The target was a neutral zinc metallopeptidase from Rhodobacterales. Its site combined an exposed strand, an acidic patch and a largely hydrophobic surface formed by helices and loops. All structures and binding effects described here were computed, and none was measured.

Target sequence: MPAPRLPAAHPRPYHGRMTHDPAQATAPDLDLLERLAREAVEGLPDAWRGAASAVLLRVADLPPDEILDEMEIDDPYELTGLYEGIPLTEKSVMDQPMQPDAIWLFRRPILDEWVERGDVTLRELVTHVMIHELAHHFGWSDDDIAAIDPWWE

Starting 68-residue minibinder: RPVPPYRRGDNDELLRQGDQSPAALFLRIMLRDARAAIRAGRGSPALEAAARRLEAELERVLERERRQ

Modelled complex:
């Protein structure tokens, strides 16, 4: 079709070239961010998927001031995701907490970066934020790297 | 030691590689961090072997995804 516009019969709000009427789209909500993040976890290699699924996923519009102060971040829009907890290597020897660790995603910062970039899908951006936090949780130290060696042998 | 948060602009290079699966992204980040530790003198024979295995697994994942 030489015309760039498609009929509105099949609205696809998360596939820009497939949606036919952007004026009918609403902003991505916390539920969509949560679904995209869970889909990212499902795509992990088998060896880490179970452990990653045990990490709580929390979504919020903005980072709380307490977190920004602790991280020494002045602009809340600089913080798109955060791991809350102790890295697995430090935890496995000395600390067996009853509370699971959590990963936070911050909606307004994520959407703002998504808009500013203009060249990635929201799925790609949420996946990067989520997987970044998980990879640092599992791959923090030499011991983390050594602990994953057996899964491919 | 706190886990580094995801800040705006982090992983710009990985995002520039375009649409990649969560598995490929995960392995790239793990490999990047292993290589950084090796360059900083925190490496070991075990970490170097793990990096080579992560490289091989990443290549397998990327090849599988190209066939899809």
């Amino acid at each position: 079709m030489p015309a760039p516009r498609l009929p509105a019969a099949h609205p696809r709000p998360y596939h820009g070239r497939m949606t036919h009427d952007p004026a009918q789209a609403t902003a991505p909500d916390l539920d969509l961010l949560e679904r995209l993040a869970r889909e990212a976890v499902e795509g992990l290699p088998d060896a880490w998927r179970g452990a990653a699924s045990a990490v709580l996923l929390r979504v919020a519009d903005l980072p709380p001031d307490e977190i920004l102060d602790e991280m020494e971040i002045d602009d809340p829009y600089e913080l798109t995701g955060l791991y809350e907890g102790i890295p697995l290597t430090e935890k496995s020897v000395m600390d067996q907490p009853m509370q699971p660790d959590a990963i936070w995603l911050f909606r307004r910062p994520i959407l703002d970066e998504w808009v500013e970039r203009g060249d990635v899908t929201l799925r790609e951006l949420v996946t990067h934020v989520m997987i970044h936090e998980l990879a640092h949780h599992f791959g923090w130290s030499d011991d983390d790297i050594a602990a994953i060696d057996p899964w491919w042998e | 030691r706190p886990v580094p948060p995801y800040r705006r602009g982090d992983n710009d290079e990985l995002l520039r590689q375009g649409d990649q699966s969560p598995a490929a992204l995960f392995l790239r980040i793990m490999l990047r961090d292993a290589r950084a530790a090796i360059r900083a003198g925190r490496g070991s024979p075990a970490l170097e072997a793990a990096a080579r295995r992560l490289e091989a697994e990443l290549e397998r994942v990327l090849e599988r995804e190209r066939r899809q």

In the starting model, the binder's strand paired with target T80 and G81, its R8 reached the acidic patch, and its second helix lay across target W48, I131 and A135. This design served as the current lead until a step improved on it.

Step 1 made the replacement V3I, and predicted recognition of the target continued essentially unaltered. Isoleucine kept valine's contact with target Y83 and also reached P87 and H136. Touching more residues brought no clear benefit, so the replacement was set aside.

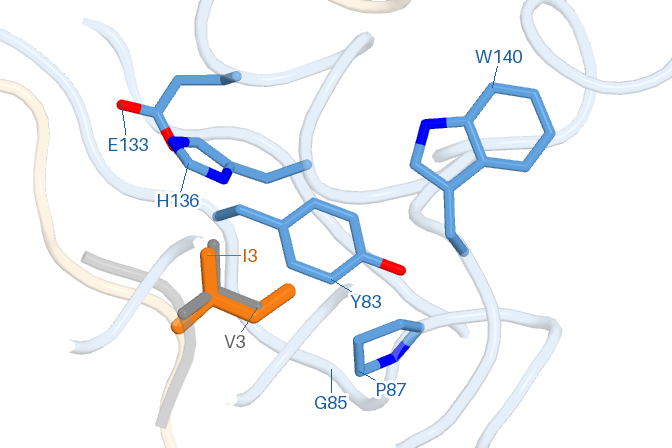
V3I, with the old side chain in gray, the new one in orange, and target residues including Y83, P87 and H136 in blue. The close-ups each come from a single predicted structure, whose polar contacts are dashed; the text goes by what most predictions agree on, which may be fewer bonds.

Step 2 assessed P2R, and the binder was predicted to perform like the current lead. Proline had no consistent partner, whereas arginine formed salt bridges with target E70 and E84 and lay against M71. Exposed ion pairs often barely repay the cost of shedding water, which may have applied here. Proline stayed.

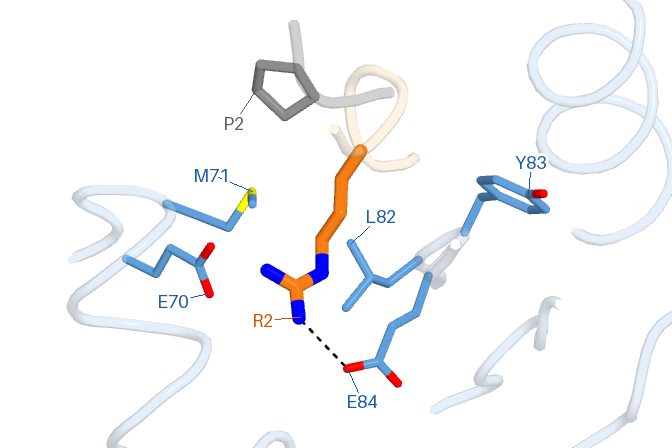
P2R beside target E70, M71 and E84.

In step 3, the prediction for V3I, P4L and N11D together was a gain in binding. Binder residue 3 moved from target Y83 to M71 and L82. Where proline had only grazed target E133, L4 rested against Y83 and H136 and made a backbone hydrogen bond with Y83. Binder D11 turned a faint contact with target H132 into a hydrogen bond, and binder P2 paired with the backbone of target G85.

Leucine has the backbone NH that proline lacks, so longer strand pairing was a plausible cause, though the credit could not be assigned to one replacement. All three were carried forward.

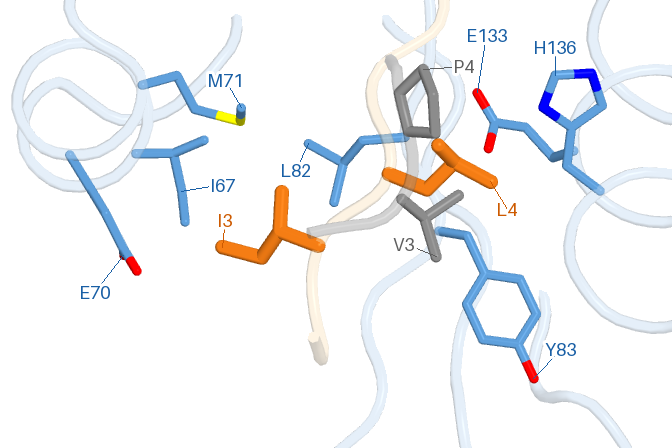
V3I and P4L near target M71, L82, Y83 and H136, with the old binder laid onto the new pose.

Following A23I in step 4, the binder was expected to bind more weakly. Alanine had touched target P45 and made a backbone hydrogen bond with G43. Isoleucine kept P45 and reached W48, but that bond vanished, and binder P22 and F26 lost some packing. The bulkier residue probably displaced the start of the second helix.

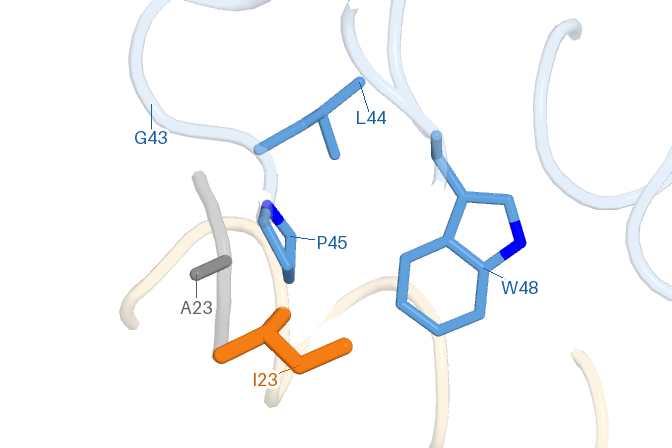
A23I next to target G43, P45 and W48.

When Y6L was made in step 5, computed affinity slipped. Leucine preserved the backbone hydrogen bonds and the contacts with target V129 and H132, but gave up tyrosine's packing against G81, H128 and E133. The aromatic ring appeared to supply something that strand pairing alone could not.

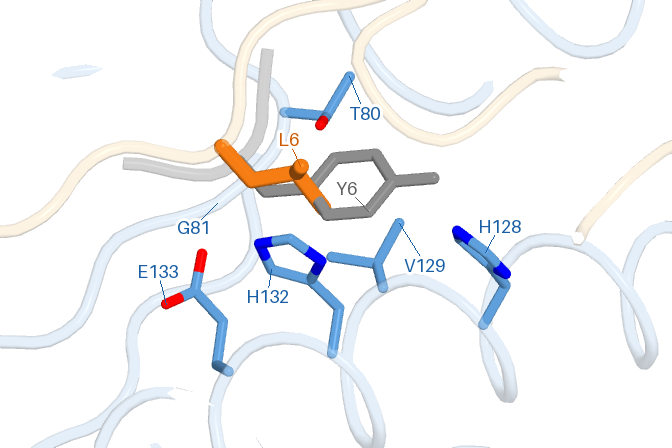
Y6L among target G81, H128, V129, H132 and E133.

With L25F in step 6, predicted recognition deteriorated sharply. Leucine had fitted against target T127, H128 and I131, while phenylalanine retained only the latter two. Nearby, binder P22 lost target I131, and binder F26 lost L134 and A135. This suggested that the ring was too bulky to let its neighbours settle.

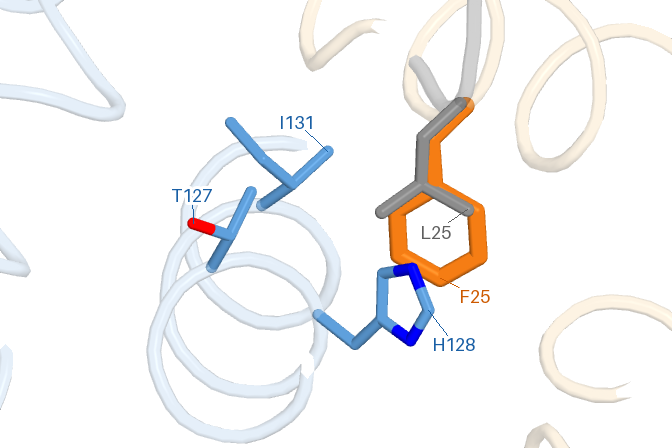
L25F facing target T127, H128 and I131.

Step 7 assessed I3E, D12E and F26Y, and the modelled binder fell far short of the current lead. Previously, binder I3 had touched target M71 and L82, binder D12 had paired with target R117, and binder F26 had filled a hydrophobic pocket including target L44, W48, L134 and F138. The variant could not be placed reliably, so its contacts were unknown. Adding a charge and a hydroxyl to nonpolar surroundings may have been costly, but no single cause was isolated.

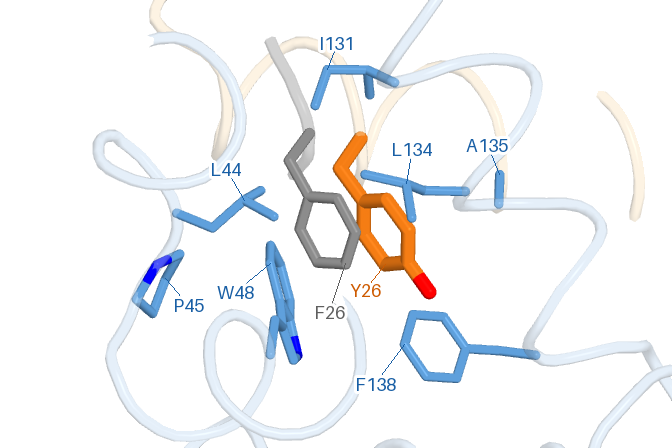
F26Y with target L44, W48, I131, L134 and F138.

In step 8, the computed call for R8V was a loss of binding. Arginine had formed salt bridges with target D112 and E116, plus hydrogen bonds to the backbones of Y77, E78 and D112. Valine offered only packing against target E113 and L125, and the binder's strand lost contacts too. A long, positive side chain seemed to anchor this loop in the acidic patch.

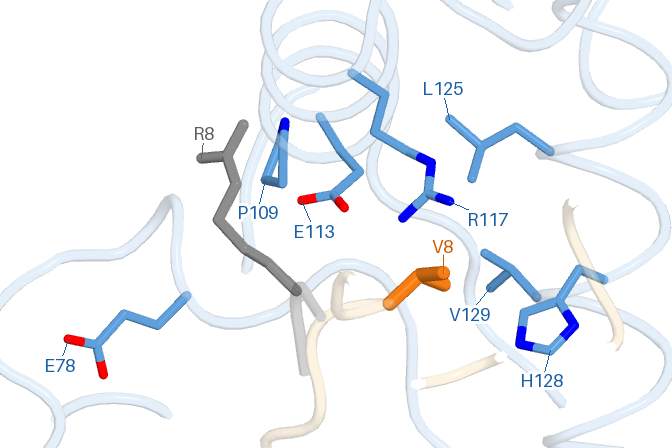
R8V near target E78, E113 and L125.

Following P5L, Y6Q and D10N in step 9, predicted binding was weaker. Binder L5 kept target M71 and added L79, while binder N10 only skimmed the surface. Glutamine retained the strand pairing and hydrogen-bonded to target H132, but lost tyrosine's contact with H128. The result echoed Y6L, although the other replacements could have contributed.

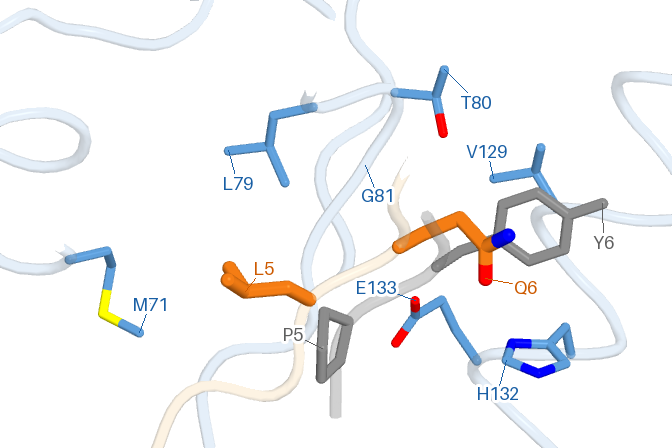
Y6Q and P5L with target M71, L79, G81 and H132.

When R8E, L15R and A23L were made in step 10, computed affinity fell steeply. No dependable bound arrangement emerged, leaving only the old contacts as a guide. R8E put a negative charge where arginine had paired with target D112 and E116. L15R put a positive one where leucine had nestled against target R117, V120, L125 and H128, and A23L added bulk beside target G43. Any of these could have disrupted the fit.

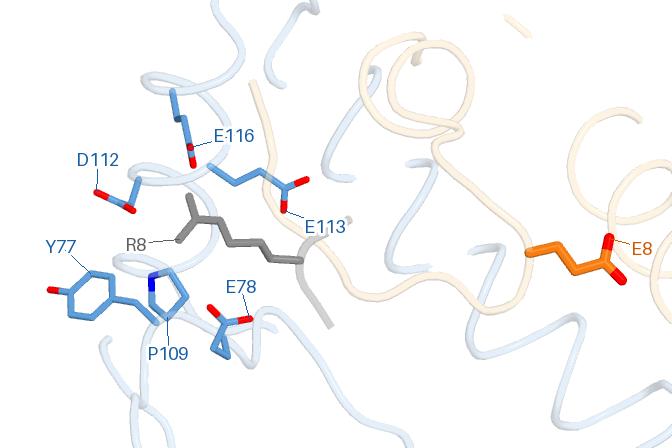
R8E near target E78, D112, E113 and E116, with the variant laid onto the earlier design's pose.

With P2R in step 11, predicted recognition improved. Arginine kept proline's backbone bond with target G85 and added a hydrogen bond to H137, while binder R1 gained a salt bridge with target E70. The same replacement had been neutral in step 2, so the strand pairing established since then may have positioned it differently. P2R joined the current lead.

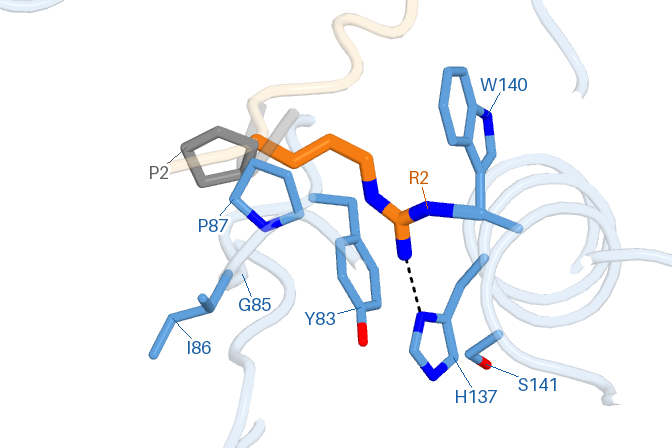
P2R beside target G85, P87 and H137.

Step 12 assessed L4M, Y6V and A23T, and the binder was predicted to underperform the current lead. Methionine kept target Y83 and H136 but lost H137. Valine lost the packing on target H128 and a hydrogen bond to E133. Threonine, like isoleucine before it, reached target W48 but lacked the bond with G43. The changes at binder positions 6 and 23 resembled earlier losses, though their shares could not be separated.

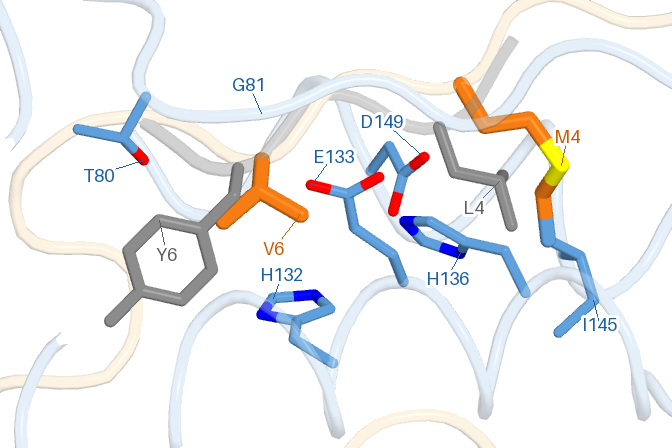
Y6V and L4M with target T80, G81, H132, E133 and H136.

In step 13, the prediction for Q17M, D19S and R53Y was a gain in binding. Binder residue 17 had no lasting target contact in either form. S19 preserved a hydrogen bond from the binder's backbone to target E124 while removing a negative charge beside that glutamate. Binder R53 had no stable partner in the current lead, whereas tyrosine settled against target W48, W151 and W152. Reduced repulsion and aromatic packing were both plausible contributors, and all three replacements were kept.

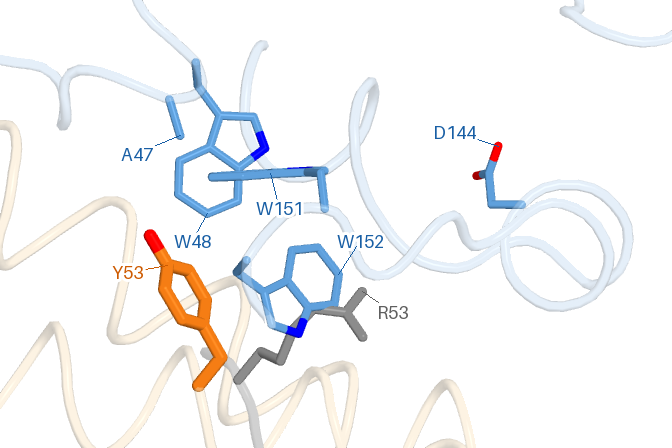
R53Y among target W48, W151 and W152.

Following R16E, I29R and R42K in step 14, the binder was expected to bind far more weakly. Binder residue 16 lost a marginal contact with target R117. R29 still touched target H132 and A135 and added a hydrogen bond to H132, but brought a charge into isoleucine's place. K42 kept the salt bridge with target D142 while losing arginine's contacts with W140 and I145. Charge burial and a looser loop anchor were possible explanations, neither tested alone.

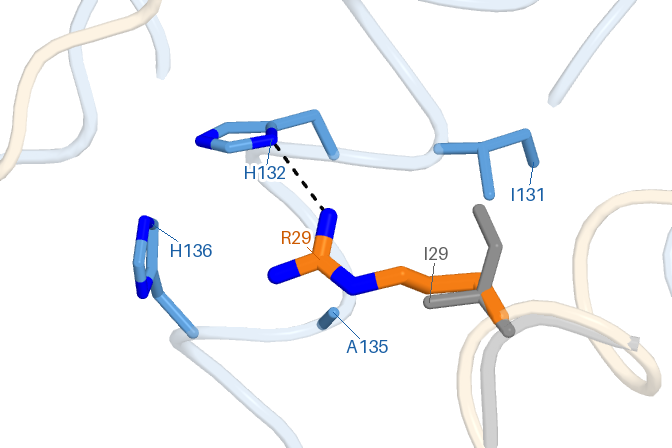
I29R facing target I131, H132, A135 and H136.

When Y53R was made in step 15, modelled affinity slipped. The restored arginine formed a salt bridge with target E153 but gave up the tryptophan cluster, and binder M30 and R42 lost their hydrogen bonds with target W140. This reversal isolated one part of step 13 and supported a contribution from the tyrosine itself, which stayed.

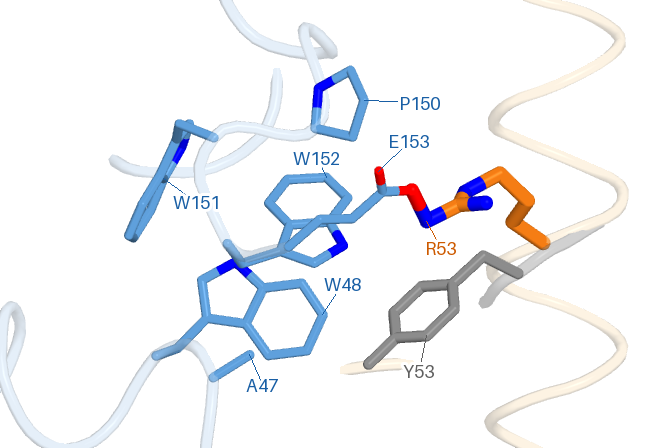
Y53R near target W48, W151, W152 and E153.

With L47Y in step 16, predicted recognition deteriorated. Leucine had lain among target W140, I145 and I148, whereas tyrosine touched only W140. Binder M30 and R42 again lost their hydrogen bonds to that tryptophan. The space apparently suited a compact aliphatic group better than a long ring, and leucine was retained.

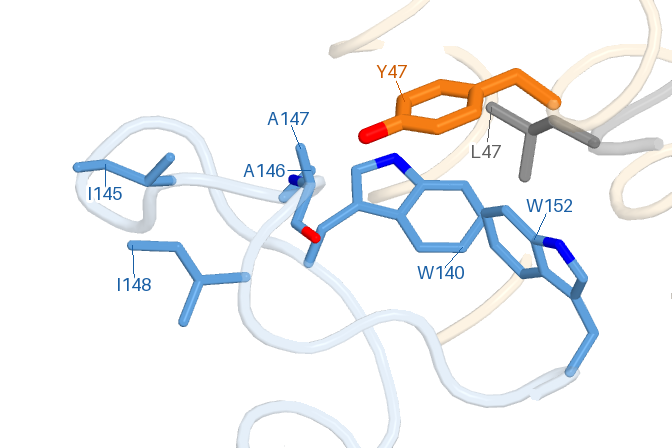
L47Y beside target W140, I145 and I148.

The best design overall came from step 13 and was predicted to bind far better than the start. It carried P2R, V3I, P4L, N11D, Q17M, D19S and R53Y.

Final sequence: RRILPYRRGDDDELLRMGSQSPAALFLRIMLRDARAAIRAGRGSPALEAAARYLEAELERVLERERRQ

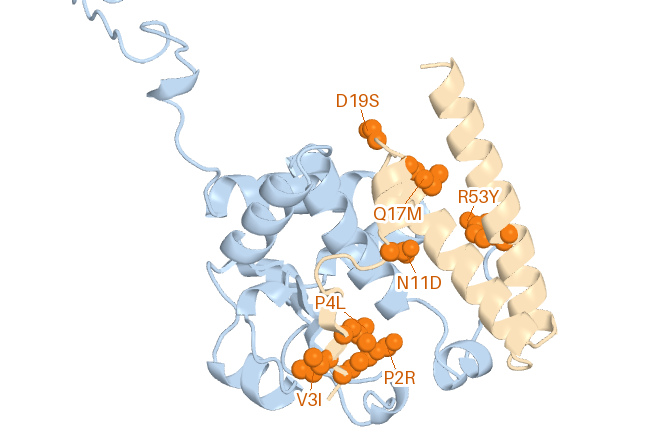
The whole final complex, with the target in pale blue, the binder in pale orange and side chains that differ from the start as orange spheres.

The predictions favored a binder strand paired along target T80 to G85, with R2, I3 and L4 in combination and an aromatic Y6 reaching target H128. They favored a long, positive R8 at target D112 and E116. Binder D11 near target H132 and an uncharged S19 near target E124 belonged to successful combinations, but their individual value remained uncertain.

Along the binder's helices, the models preferred closely matched sizes: a small A23, leucines at 25 and 47, and an aromatic Y53 against the target's tryptophans. Nonpolar L15, F26 and I29 also appeared worth keeping, though they were only replaced in groups. The predictions argued against extra bulk at binder positions 23, 25 and 47, removing the ring at 6 or 53, losing the arginine at 8 and, more tentatively, placing charges on the hydrophobic face.